# Minibinder contacts with an HTH luxR-type domain-containing protein

An arginine on a target helix stands among the cysteines, prolines and other basic residues that make up this site. The target is an HTH luxR-type domain-containing protein from Bacteroidaceae, and the binder is a 70-residue minibinder with three helices.

Target sequence: MQTPIEFYNTPSGKVGYWKDNQSYTLSEKTVDIIEEVLTTVHDCYADAYKALEQCYIRSQQNKRYYHFLMASRFLRCNCGESDTLKWDLDRHGNVNIEQVHCPLRGSGDCRYEGIICLPQRSSVIKGRQLEVAELLAEGYSNQEIADLLYISINTVHNLIQQIKFKLRLDNTREIASWYNKTYGCV

Starting binder: SLEEFEKLSEEFKERAKKTVKSPADAEALKKEFVARGKKIYEAAKSSLSEDELHDFLQRIGYTGKWLASQ

Computed backbone of the complex, before any changes:
Amino acid sequence: MQTPIEFYNTPSGKVGYWKDNQSYTLSEKTVDIIEEVLTTVHDCYADAYKALEQCYIRSQQNKRYYHFLMASRFLRCNCGESDTLKWDLDRHGNVNIEQVHCPLRGSGDCRYEGIICLPQRSSVIKGRQLEVAELLAEGYSNQEIADLLYISINTVHNLIQQIKFKLRLDNTREIASWYNKTYGCV
Amino acid sequence: SLEEFEKLSEEFKERAKKTVKSPADAEALKKEFVARGKKIYEAAKSSLSEDELHDFLQRIGYTGKWLASQ
């Protein structure tokens, strides 16, 4: 099991992180961390993710740089000036985001105030899709899920396809893994 | 321009380690940093997007606050 990562704002204005008793700087080359951060934001903070896409749309064609800017902005906005953001990347959304001091709060200069910083939690998977994902994670077959939810097996299949599309996943094992990372116990 | 800011931030980080002896030293260092950072910001203002300017202002604020706490 991987220890949580602690993100913070550095004196040079870059995002740093503390992992395994060592300090690092977030950069375009730290792809694995950037993508795990963005996957969690996409899945659990959907409005913040859309805002981040809009912020850096001009860099969209340079995917690594674009994602680096998005992740950096999210982390910078939620670390504040003297706090750390502790994040268990193995468990999506297992991060306690609290209001932090930002030099621009209340100034009128930030059009994403309260959207990127202190973001509203909003799962991309809701309702029946979420019920199906939970039952997949508990090991039920598609027929068992249909029986438990009082729906046809064709409806279960369609819900699974919708989940795969929304989460950009290929199979039900990955849906179960996603659910356990997002809602499961360690 | 962001490159200029990064160089400025590293300069002041090193100065803070070596020269700050009192809270007054830290506050003076912060004031100098913010003033110079704002000059870089104003020079870059016409060439940056609103979100790039947001990043810049935010970095000035965070770094200045860190300097003052030294």

All structures and binding effects described here are computed, not measured. Each mutant is built on the best binder so far, called the working design, and is compared with it. Substitutions always refer to the binder.

## The first and third helices of the binder

The first mutant is Ser9Ala+Lys13Val+Tyr62Ile, made in a starting binder that has no reliable placement on the target. Introducing these substitutions greatly raises predicted affinity, and the mutant becomes the working design. On helix 1, Ala9 rests against target Ser12, and Val13 against target Pro11 and Ser12. On helix 3, Ile62 meets target Asn9, Arg76 and Pro103. Compact nonpolar side chains probably let both helices lie close to the surface, though their separate contributions are unknown.

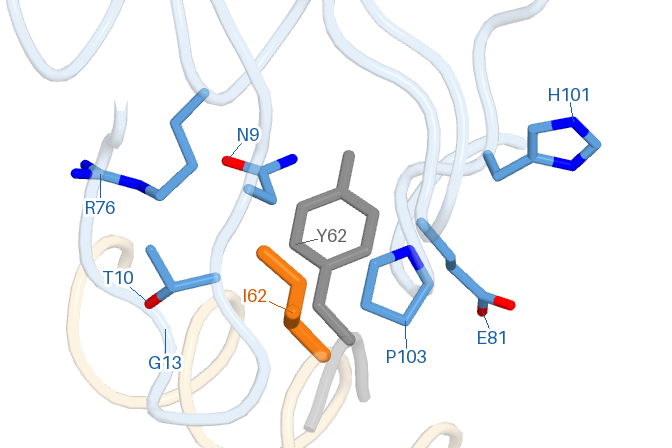
Tyr62Ile near target Asn9, Arg76 and Pro103, with the old side chain gray, the new one orange and target residues blue. Dashes in these pictures mark polar contacts in a single prediction; a bond that most other predictions lack is treated as absent in the text.

Ala9Asn+Gln58Ala+Arg59Ser changes the alanine beside target Ser12 and two helix 3 residues that lie against target Arg76. Gln58 also hydrogen-bonds to that arginine, and Arg59 to the backbone of target Gly13. Given these changes, binding is expected to be greatly diminished. The binder no longer finds a convincing position, possibly because both helices lose support at once.

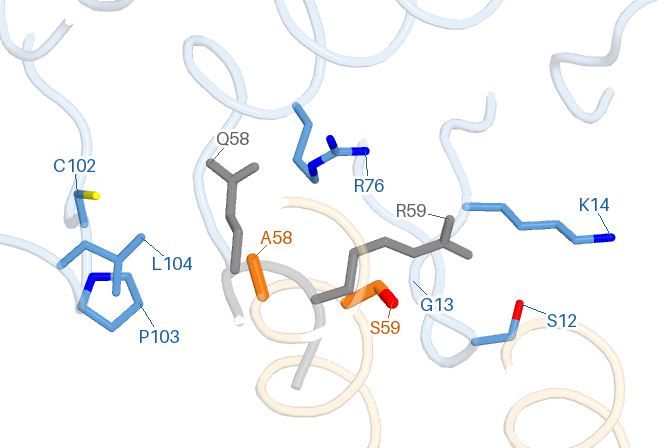
Gln58Ala and Arg59Ser with target Gly13, Arg76 and Cys102.

Ser47Arg+Asp51Leu+Leu57Glu spans the end of helix 2 and the early part of helix 3. Ser47 makes a backbone hydrogen bond to target Arg58, Asp51 touches target Cys55 and pairs with Arg111, and Leu57 lies on target Leu104. Once these are replaced, the modelled grip is far looser, and no dependable complex emerges. Putting a charge against a leucine is one plausible cost, but it is not tested alone.

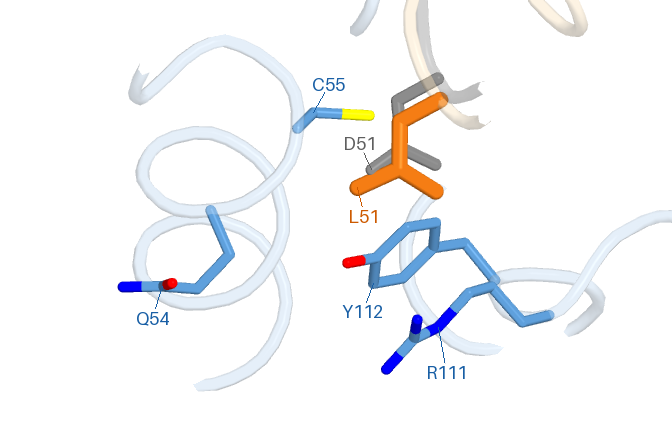
Asp51Leu beside target Cys55 and Arg111.

## Charged and polar contacts along the site

Lys65Arg alters a residue late in helix 3 that forms a salt bridge with target Glu81. The predicted effect on binding is unfavorable, so lysine stays. The arginine lies against target His101 instead, and in this background that contact seems not to replace the lost charge pair.

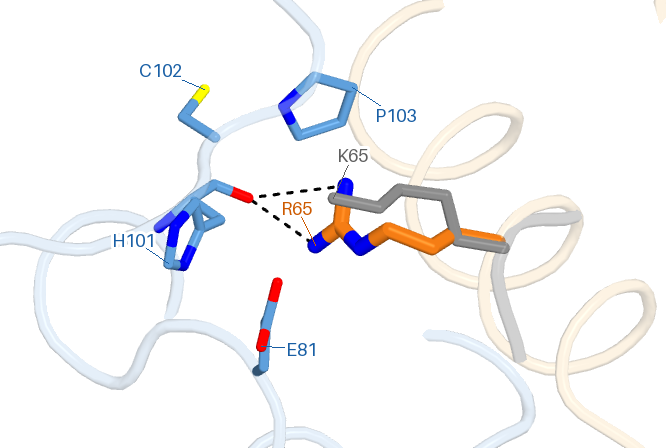
Lys65Arg with target Glu81 and His101.

Ser49Glu sits in the loop before helix 3, where the serine only grazes target Cys55 and Arg58. On this prediction, binding is essentially no different, and the substitution is not kept. Glu49 leans on target Arg58, and binder Glu50 and Asp51 gain salt bridges with target Arg111 and Arg58, respectively. Helix 1 meanwhile loses contacts with target Ser12 and Lys14, so gains and losses may cancel.

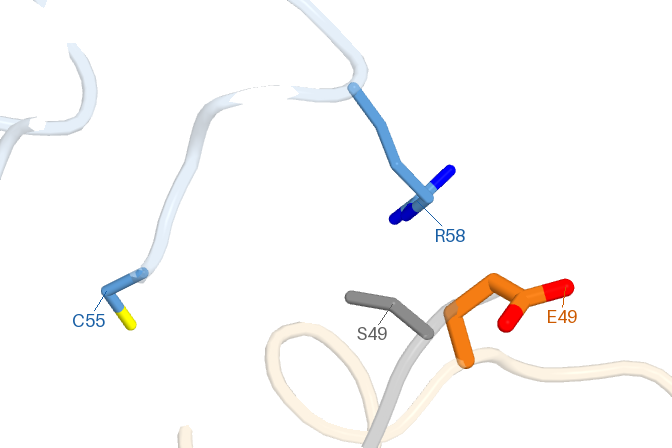
Ser49Glu beside target Cys55 and Arg58.

Gln58Glu puts a charge on the helix 3 side chain that hydrogen-bonds to target Arg76 and touches Cys102. Introducing it lowers computed affinity. Glu58 does form a salt bridge with target Arg76, but the cysteine contact disappears. A neutral amide probably suits this partly enclosed spot better, since a carboxylate is costly to strip of water.

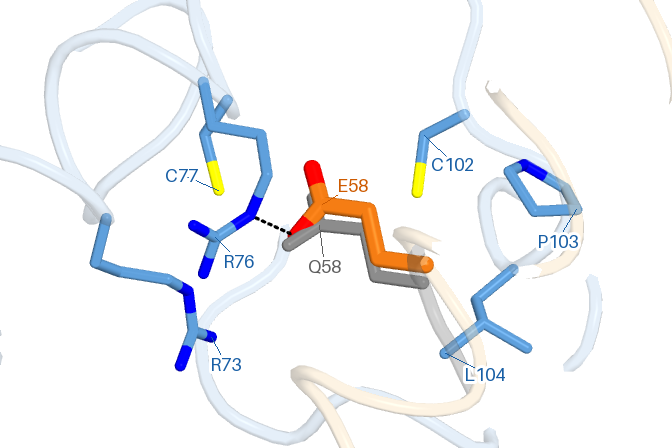
Gln58Glu among target Arg73, Arg76 and Cys102.

In Glu10Asp+Leu48Asp+Asp55Ala, the outgoing Glu10 pairs with target Lys14, and Leu48 brushes target Arg58. Asp55, on helix 3, hydrogen-bonds to target Tyr56 and forms salt bridges with Arg73 and Arg76. Given this combination, the model expects much poorer binding. The binder shifts, neither new aspartate holds a steady contact, and Ala55 merely touches target Arg76. Losing the polar network of binder Asp55 is a likely cause, although the other substitutions may contribute.

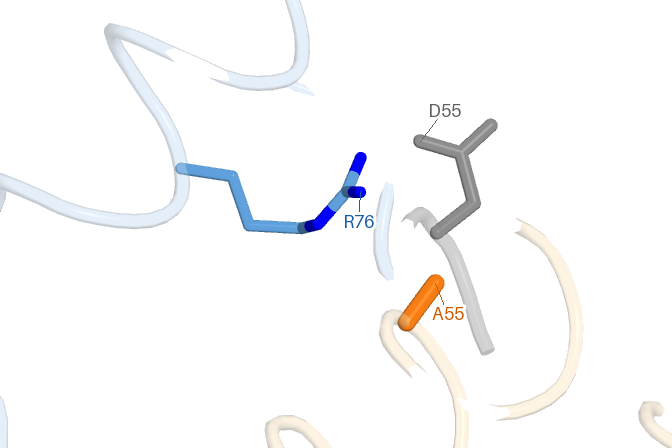
Asp55Ala near target Arg76, with the old binder laid onto the new pose.

## The target's Pro11 loop and Cys55 helix

Val13Gln replaces the helix 1 valine that rests on target Pro11 and Ser12. Once it is made, the binder is predicted to hold the target more loosely. Gln13 keeps only the proline contact, and binder Glu10 loses its salt bridge with target Lys14. A short, branched hydrophobic side chain appears to seat the helix better than a long polar one.

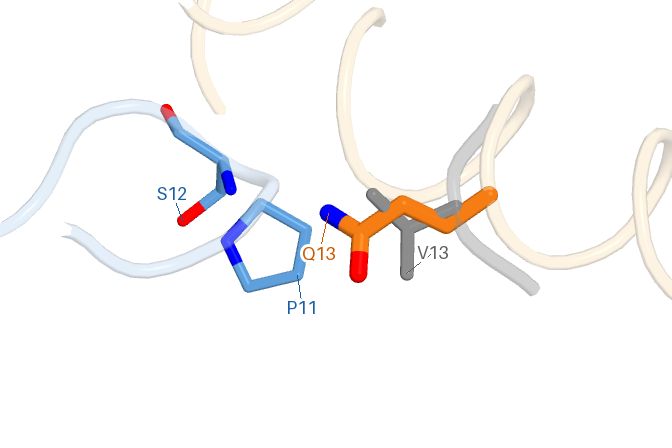
Val13Gln against target Pro11 and Ser12.

Leu48Asp+Glu52Leu+Arg59Tyr changes the loop leucine at the edge of target Arg58, the glutamate paired with that arginine, and the residue bonded to the backbone of target Gly13. The computed effect on binding is strongly unfavorable. Asp48 takes over the salt bridge, Leu52 has no lasting contact, and Tyr59 lies on target Ser12 and Gly13 without the hydrogen bond. Helix 1 loses contacts with target Ser12 and Lys14, which suggests that the bulky ring may disturb its seating.

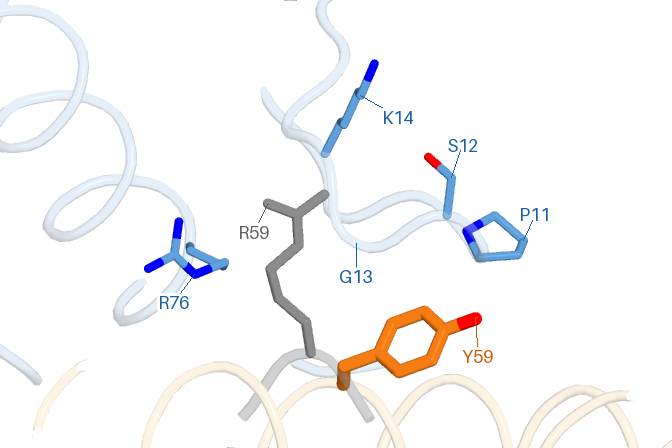
Arg59Tyr with target Ser12, Gly13 and Arg76.

Asp51Gly removes a side chain near the start of helix 3 that touches target Cys55 and pairs with Arg111. On this prediction, binding is stronger, and the mutant becomes the working design. Gly51 makes a backbone-to-backbone hydrogen bond with target Cys55. Binder Glu50 now pairs with target Arg111, and binder Glu52 hydrogen-bonds to target Tyr65, while Ser47 and Glu52 of the binder give up their bonds to target Arg58. Having no side chain probably lets the main chain approach more closely.

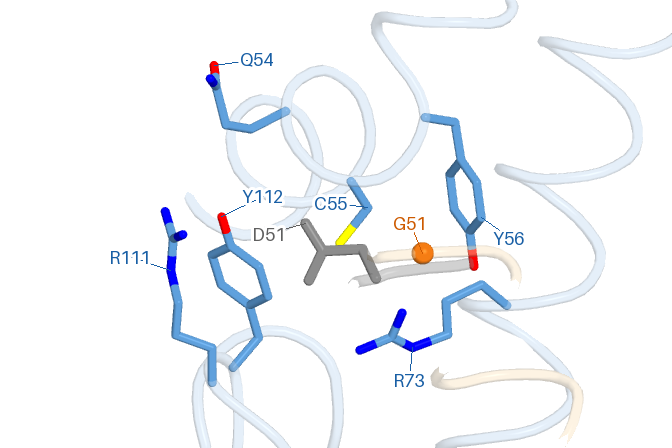
Asp51Gly beside target Cys55, Tyr56 and Arg111.

## The rim and the face of helix 3

Glu6Asp+Ala44Leu+Lys65Arg involves a helix 1 glutamate that skims target Lys14, a helix 2 alanine with no steady contact, and the lysine paired with target Glu81. Introducing the set leaves predicted affinity about the same, and it is not adopted. Asp6 pairs with target Lys14 in place of binder Glu10, Leu44 stays clear of the target, and Arg65 again moves to target His101. The contacts do not explain why the earlier penalty of Lys65Arg is absent.

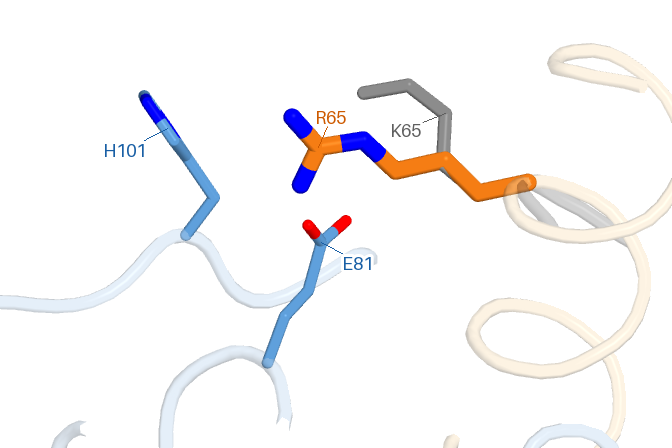
Lys65Arg shown with target Glu81 and His101.

Asp55Phe places an aromatic ring where the aspartate engages target Tyr56, Arg73 and Arg76. Given this substitution, expected binding is diminished. Phe55 lies against target Arg76 but cannot make the aspartate's polar bonds, and the binder's hydrogen bonds to target Cys55, Tyr65 and Gly13 also go. This basic patch appears to need a carboxylate more than added hydrophobic surface.

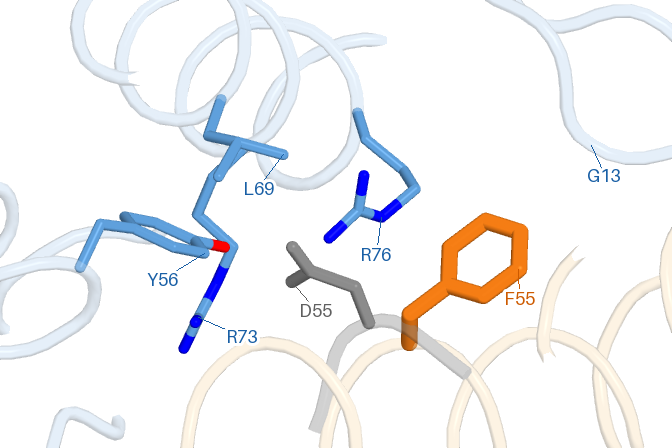
Asp55Phe among target Tyr56, Arg73 and Arg76.

Arg59Asn shortens a side chain that bonds to the backbone of target Gly13 but also brings positive charge near target Arg76. Once it is made, the modelled grip is about as tight as before, and the working design keeps its arginine. Asn59 bonds to the backbone of target Ser12 instead, while other contacts come and go around the site. A hydrogen bond to this loop may matter more than the charge.

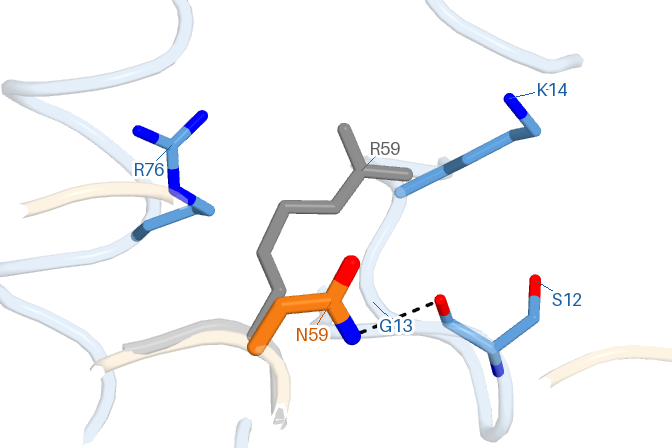
Arg59Asn with target Ser12, Gly13 and Arg76.

Lys18Arg+Ser22Thr+Lys65Arg combines the partner of target Glu81 with two positions, in helix 1 and the following loop, that make no steady contact. The predicted effect on binding is roughly neutral, and nothing is carried forward. Arg18 and Thr22 remain off the interface, while Arg65 touches target His101 and pairs with Asp83. The new salt bridge may stand in for the old one, though the previous Lys65Arg combination holds level without it.

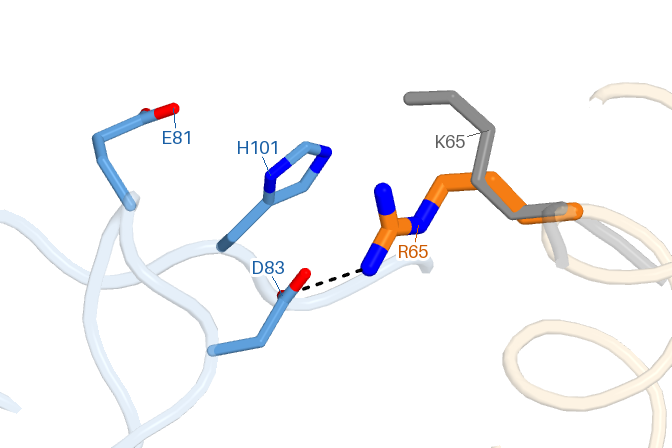
Lys65Arg near target Glu81, Asp83 and His101.

Asp55Ile+Leu57Ser+Thr63Phe alters three helix 3 residues. Asp55 faces target Arg73 and Arg76, Leu57 lies on target Leu104, and Thr63 hydrogen-bonds to the target backbone from Pro11 to Gly13. On this prediction, binding is far weaker, and the binder has no trustworthy placement. Each substitution removes the chemistry behind an existing contact, so the blame may be shared.

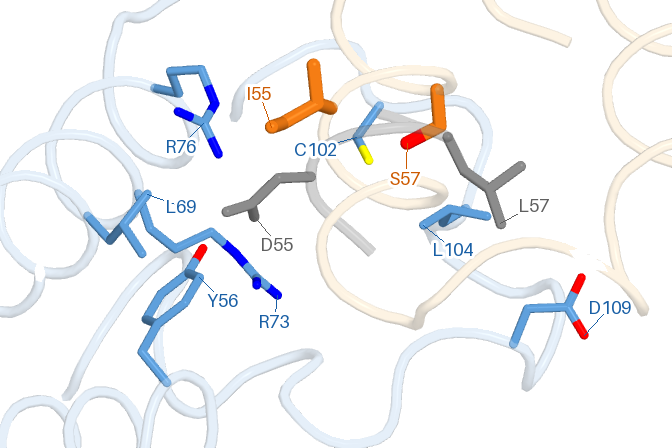
Asp55Ile and Leu57Ser with target Arg73, Arg76 and Leu104.

Thr63Tyr changes only the threonine bonded to that stretch of target backbone. Introducing it sharply lowers predicted affinity. Tyr63 rests on target Pro11 and Ser12 without the hydrogen bonds, and binder Val13 loses contact with both residues. The ring probably crowds helix 1 away from the loop while carrying its hydroxyl too far out to replace that of threonine.

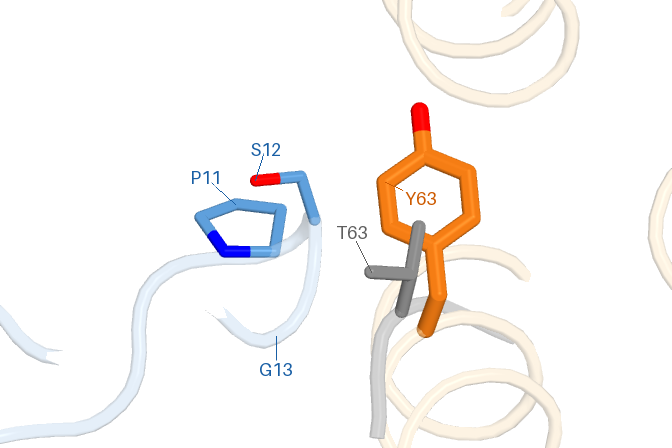
Thr63Tyr beside target Pro11, Ser12 and Gly13.

## What the predictions favor

The best design overall carries Ser9Ala+Lys13Val+Tyr62Ile+Asp51Gly. It has a confidently modelled interface and is predicted to bind far better than the starting binder.

Final binder: SLEEFEKLAEEFVERAKKTVKSPADAEALKKEFVARGKKIYEAAKSSLSEGELHDFLQRIGITGKWLASQ

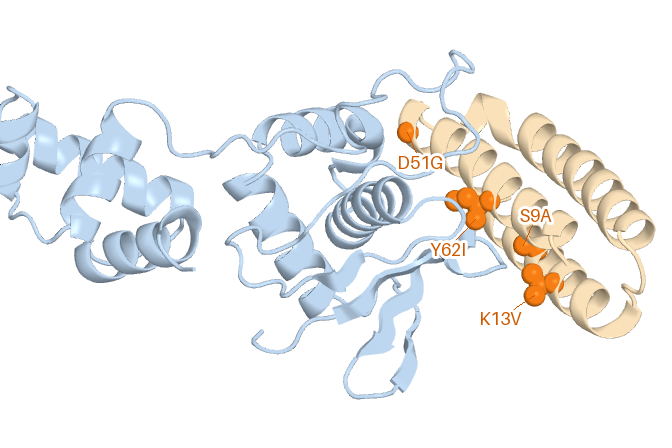
The whole final complex, with the target pale blue, the binder pale orange and side chains that differ from the start as orange spheres.

The predictions favor an interface carried by binder helix 3. Its key side chains are a carboxylate at position 55 for target Tyr56, Arg73 and Arg76, a neutral glutamine at 58, and a small hydroxyl-bearing residue at 63 for the target's Pro11 loop. Glycine at binder position 51 suits the close approach to target Cys55, and valine at 13 seats helix 1.

Binder Ala9, Leu57 and Ile62 supply nonpolar contacts, although none is tested alone. His54 of the binder lies against target Arg73 and Leu104, and its Trp66 against target Pro11, but neither is varied. Binder position 59 accepts arginine or asparagine, position 49 tolerates glutamate, and arginine offers no evident advantage over lysine at 65.

The binder changes to avoid are an aromatic ring at 55 or 63, a negative charge at 58 and a long polar side chain at 13. An added salt bridge does not by itself improve predicted binding, and close fit to the target's backbone appears to count for more.